Scientist: The target is a DUF192 domain-containing protein from Bacillota: MKKVKVYNASKNRIILGEAEIADTFFTRFRGLLGRKGLAADAGLIINPCNSVHMIGMRFPIDVIFVNRDNRICHIQHSMRKMSVSPVVRGARFVIEAPEGISKRLNIEMGDEIKIMIME

The starting nanobody, numbered sequentially along its chain, is: QVQLVESGGGLVQAGGSLRLSCAASGSISSNYDMGWYRQAPGKQRELVATIFSGGTAFYADSVKGRFTISRDNAKNTVYLQMNSLKPEDTAVYYCRHWVITDEDILSYWGQGTQVTVSS

This is the structural model for those sequences.
């Protein structure tokens, strides 16, 4: 998977420095399954995606939904194991991020999200 | 397909300035983002600056205040103005153009232009 940085342009802040992007059928399907956790600046971008389930997940996460205008359109805080998010009809992709990051980094609805490709 | 042509590299004394250009041609989306990267001998390629489709810019800490990235959408050209150059800025500079689609990330590299800063 490609390594990327996730930048919150509204807050002028990198929120994930070591994220990965899942843009194939296999990588989107696997997601974070089998992992024991996420490092503080790690995460997974699933593109395309407008709904997330936690079935088979081993740890909680924050899920940030981003629309085609690159604006956050929904935030699911601390998604627990075995839960399912709503279908977010306007979302183009999701960011699966460490639990609590949205509050720690003041990530808010309407914030503009940009992705910078590292390699 | 997108082709990228870098220009403006060369030899300059420390404290000097250079302006790099990256002209894109081919099938150019209106939503493209663009980054400048550099690779010094024996080092990994690193992100220097990014200009997003909306005009917002990001800079690596090592170049903040010295480098300015800008874009001319009418010419599909991105510039990197490099001021107060130091010997550690010596590298091959690459531009990278990308667009995130519903199915994939489409990205293209230029061939690189050498920047050499003498003491």

Colleague: All the structures and outcomes here are computed predictions, and real binding may differ.

Scientist: What does I100L, in the binder's CDR3, do?

Colleague: The ranking stays about level, so the starting design remains the reference. Ile100 rests against the target's Ile115, whereas leucine lies against its Arg92 and Phe93. This looks like an even trade of one packing site for another.

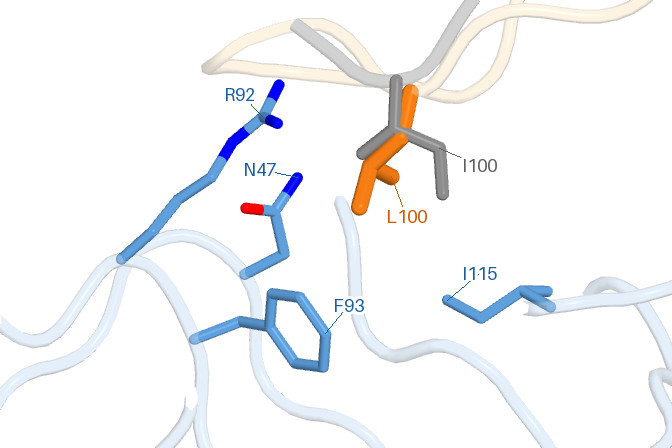
I100L near Asn47, Arg92, Phe93 and Ile115, with the old side chain gray, the new one orange and target residues blue. Dashes in these pictures mark polar contacts in a single prediction; a bond that most other predictions lack is treated as absent in the text.

Scientist: And S53H, in CDR2?

Colleague: Again the rank hardly moves. Serine only grazes the target's Lys114, and histidine just brushes that residue and Asn70, so the ring seems to find little to hold. We keep serine.

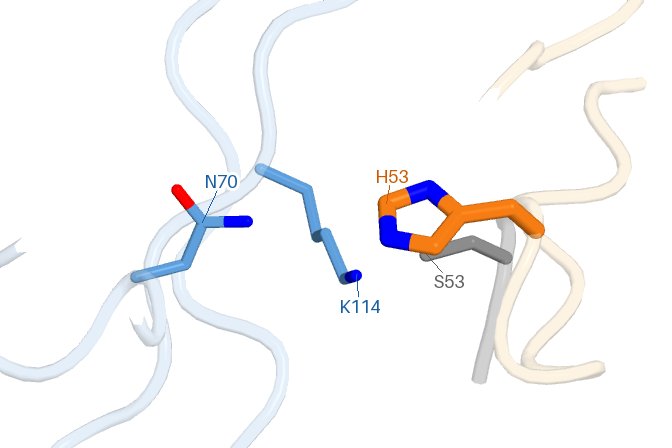
S53H with the target's Asn70 and Lys114.

Scientist: What about E103A, in CDR3?

Colleague: It ranks alongside the reference and is not kept. Glutamate makes only glancing contact with the target's Asp23 and Arg28, and alanine still skims Asp23. That acidic side chain appears dispensable.

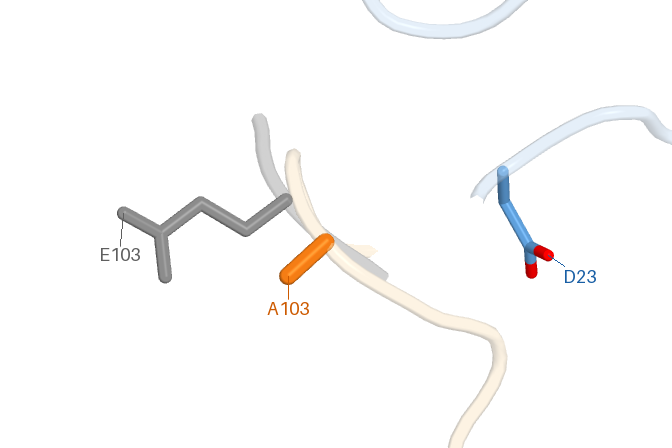
E103A with the target's Asp23.

Scientist: Suppose F58I in CDR2 comes with W98V and I100V in CDR3?

Colleague: That design ranks far lower, and its placement on the target is uncertain. In the reference, Phe58 covers the target's Tyr7, Ile14 and Met116, while Trp98 lies on Ile117 and hydrogen-bonds to the backbone of Ile115. Smaller side chains probably leave these strand surfaces uncovered, though no single mutation can be blamed.

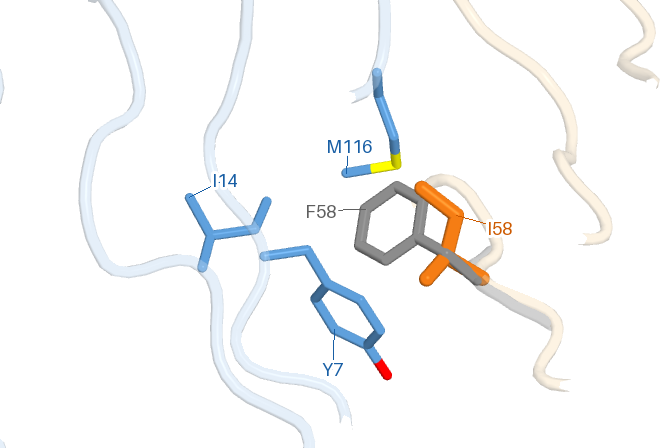
F58I laid onto the earlier design's pose, with the target's Tyr7, Ile14 and Met116.

Scientist: How does S107L, in CDR3, fare?

Colleague: It ranks higher and becomes the reference. Serine has no lasting contact, but leucine reaches the target's Lys2 and Ile117, while the binder's Ile105 shifts from Ile117 toward Asp23. The longer side chain plausibly helps by bringing an idle position into the interface.

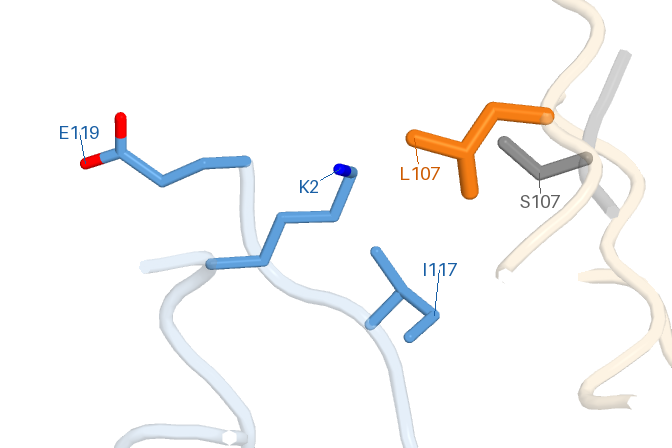
S107L with the target's Lys2, Ile117 and Glu119.

Scientist: What happens with F58W, I100L and D104G together?

Colleague: The design ranks higher, and all three mutations pass into the reference. Trp58 sets a broader ring on the target's Tyr7, Ile14 and Met116. Leu100 nestles against Asn47, Arg92 and Phe93, with a backbone hydrogen bond to Arg92. Gly104 removes a negative charge beside the target's Asp23, which may relieve repulsion. Salt bridges also appear from the binder's Asp33 to Lys114 and its Asp102 to Arg92. I100L alone was neutral, but the credit here cannot be divided.

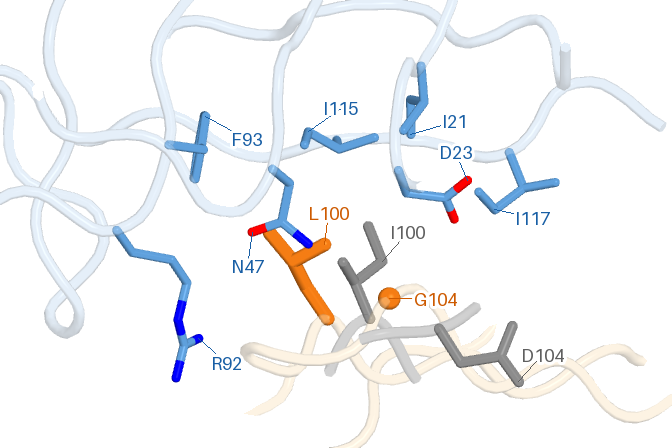
I100L and D104G with target residues including Asp23, Asn47, Arg92 and Phe93.

Scientist: And F52N in CDR2, paired with G104L?

Colleague: The pair ranks much lower, with no reliable docking predicted. Phe52 normally lies across the target's Tyr7, Lys114 and Met116, which a small polar asparagine would cover poorly. Leucine also adds bulk where glycine skims Asp23 and Asn47. Either change could be responsible.

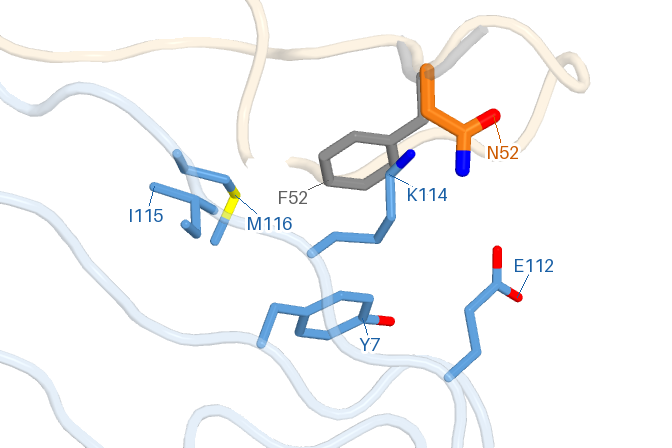
F52N laid onto the earlier design's pose, with target residues including Tyr7, Lys114 and Met116.

Scientist: What does D102F do on its own in CDR3?

Colleague: It ranks lower than the reference. Aspartate forms salt bridges with the target's Arg68 and Arg92, and phenylalanine gives those up to rest on Pro48. This positively charged patch apparently suits an acid better than a hydrophobic ring.

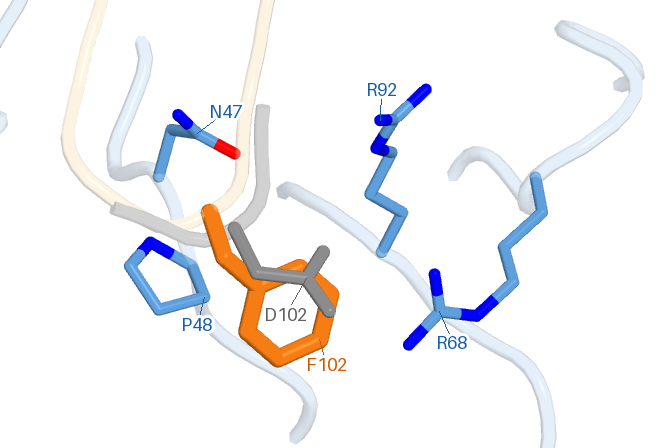
D102F with the target's Asn47, Pro48, Arg68 and Arg92.

Scientist: How about R96K and L100Y, both in CDR3?

Colleague: They leave the rank essentially unchanged, so the reference stands. Lys96 keeps arginine's hydrogen bond to the backbone of the target's Glu119 but loses its packing on Ile117. Tyr100 holds on to Arg92 and Phe93, adds Asn70, Lys114 and Ile115, and hydrogen-bonds to the Ile115 backbone. However, both it and the binder's Thr101 let go of Asn47. The gains and losses may cancel.

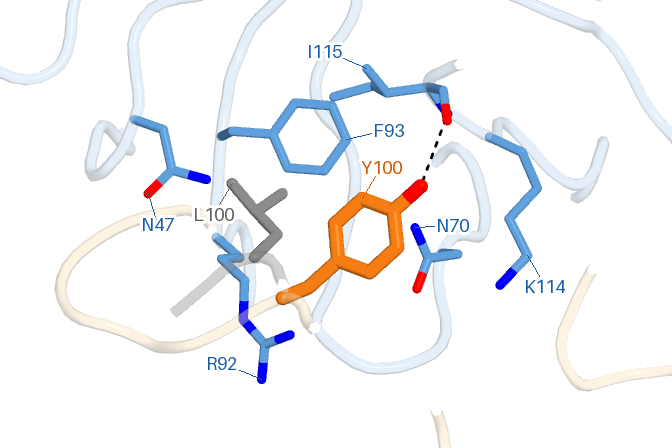
L100Y with target residues including Asn47, Arg92, Phe93 and Ile115.

Scientist: Where does the combination of W98T, D102Q and L107E land?

Colleague: It ranks far below the reference. Thr98 still touches the target's Ile117, but loses tryptophan's packing on Ile115 and Met116 and its hydrogen bond to the strand backbone. Neutral Gln102 forfeits the salt bridges to Arg68 and Arg92. Glu107 trades leucine's packing for a salt bridge to Lys2. The losses at 98 and 102 are plausible causes, though neither is isolated.

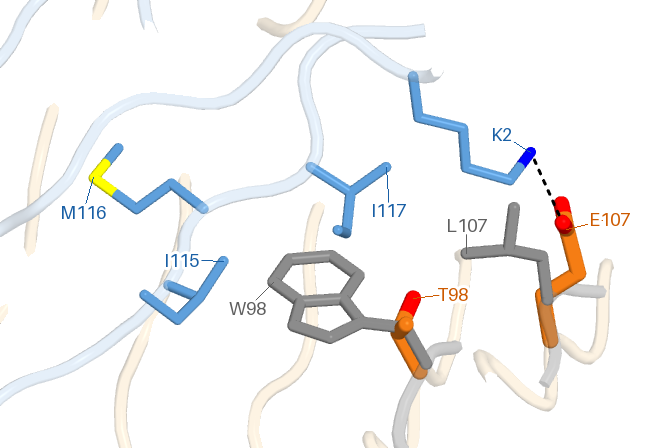
W98T and L107E with the target's Lys2, Ile115, Met116 and Ile117.

Scientist: What comes of A57T, in CDR2?

Colleague: There is no real change in rank, and alanine stays. It has no consistent target contact, and threonine only grazes the target's Tyr7, so the position seems too peripheral for this swap to matter.

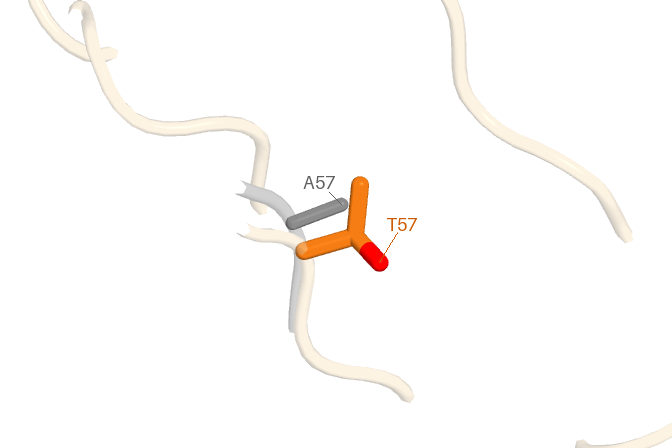
A57T, with no target residue close enough to be drawn.

Scientist: And S53G together with I105Y and L107M?

Colleague: That combination ranks much lower. Yet Gly53 still skims the target's Lys114, Tyr105 lies on Ile21 and Ile117 as isoleucine does, and Met107 keeps leucine's partners, Lys2 and Ile117. The contacts don't explain the drop.

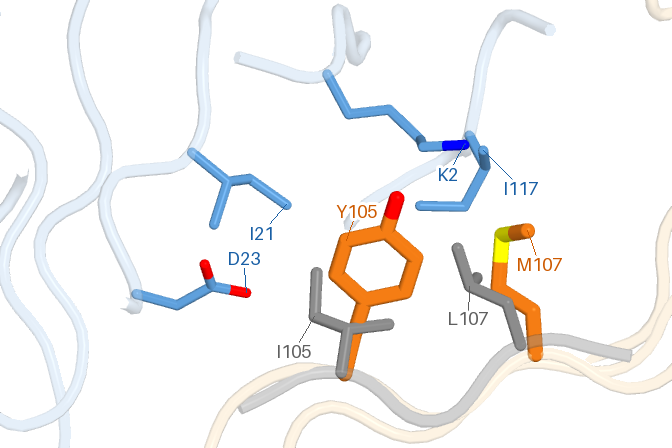
I105Y and L107M with the target's Lys2, Ile21, Asp23 and Ile117.

Scientist: What if D33V, in CDR1, joins W58I and R96N?

Colleague: The design falls far lower in rank, and the prediction cannot place it with confidence. Valine cannot make Asp33's salt bridge to the target's Lys114. Isoleucine offers less surface than Trp58 to Tyr7, Ile14 and Met116, and asparagine may be too short to replace Arg96 at Ile117 and Glu119. Any of these could contribute.

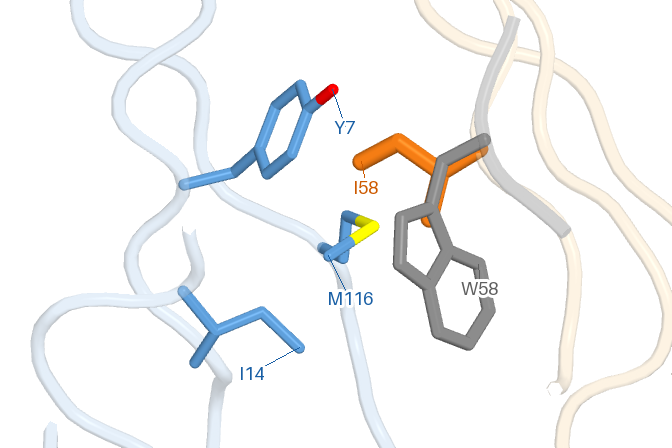
W58I laid onto the earlier design's pose, with the target's Tyr7, Ile14 and Met116.

Scientist: How do W58N and R96V compare with the reference?

Colleague: They also rank far lower, without a dependable binding pose. Asparagine puts a polar group where tryptophan meets a largely hydrophobic patch, and valine lacks arginine's reach and hydrogen-bonding side chain. Every design without an aromatic residue at 58 has dropped sharply, which suggests the ring matters, although each carries other mutations.

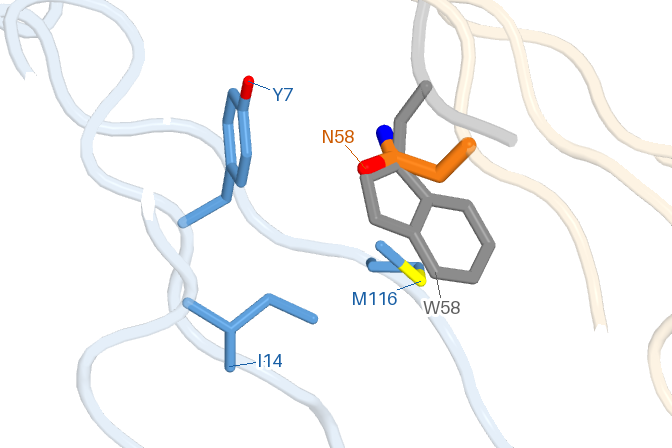
W58N with the target's Tyr7, Ile14 and Met116.

Scientist: What about G104W alone?

Colleague: That single mutation ranks far lower. Glycine lightly touches the target's Asp23 and Asn47, and tryptophan merely brushes Asn47. Meanwhile the binder's Leu100 loses Asn47 and Phe93, and its Asp33 loses the salt bridge to Lys114. Bulk here probably disturbs how CDR3 sits, which would also fit the design containing G104L.

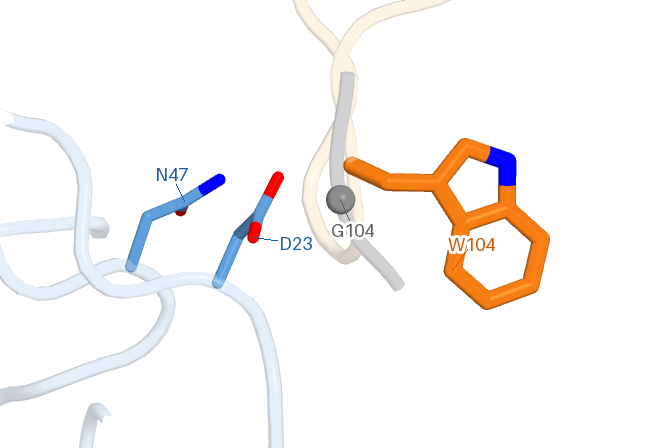
G104W with the target's Asp23 and Asn47.

Scientist: And M34V, in CDR1, with L107E?

Colleague: This design ranks higher and takes over as the reference. Neither methionine nor valine at 34 steadily touches the target. Glu107 exchanges packing on the target's Lys2 and Ile117 for a salt bridge with Lys2, and the binder's Ile105 now also leans on that lysine. Charge pairing may help, but an indirect effect of Val34 cannot be excluded. It also suggests that the earlier drop involving L107E came from W98T, D102Q or both.

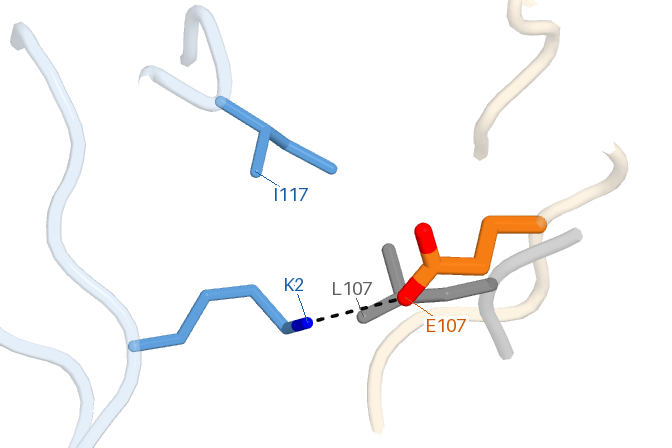
L107E with the target's Lys2 and Ile117.

Scientist: Which design is best overall?

Colleague: That one, which carries M34V, F58W, I100L, D104G and S107E relative to the start. It ranks far higher than the starting design, and its interface is confidently predicted. Its sequence is: QVQLVESGGGLVQAGGSLRLSCAASGSISSNYDVGWYRQAPGKQRELVATIFSGGTAWYADSVKGRFTISRDNAKNTVYLQMNSLKPEDTAVYYCRHWVLTDEGILEYWGQGTQVTVSS

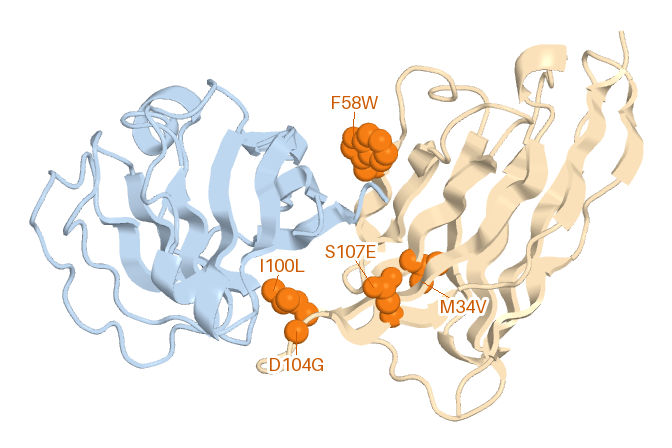
The whole final complex, with the target pale blue, the binder pale orange and side chains that differ from the start as orange spheres.

Scientist: So what does this target want from a binder?

Colleague: The predictions favor hydrophobic cover over the target's strand from Lys114 to Ile117 and the neighboring Tyr7, Ile14 and Ile21. The binder's aromatic Phe52, Trp58 and Trp98 supply much of it, supported by Leu47, Thr50, Ile105 and the long side chain of Arg96. Its Tyr37 and Trp98 also hydrogen-bond to that strand's backbone. Leu100 sits against Phe93, where tyrosine seems tolerable too, and the Thr101 backbone bonds to Asn47.

Around that core, the predictions favor acids facing the target's positive charges: Asp33 to Lys114, Glu107 to Lys2 and, with the clearest support, Asp102 to Arg68 and Arg92. Glycine suits position 104, while 53, 57 and 103 tolerate the single swaps tried.

They argue against bulk at 104 and against losing the acid at 102. Less certainly, because these mutations come in combinations, they also disfavor shrinking the aromatic residues, shortening Arg96, or making S53G, I105Y and L107M together.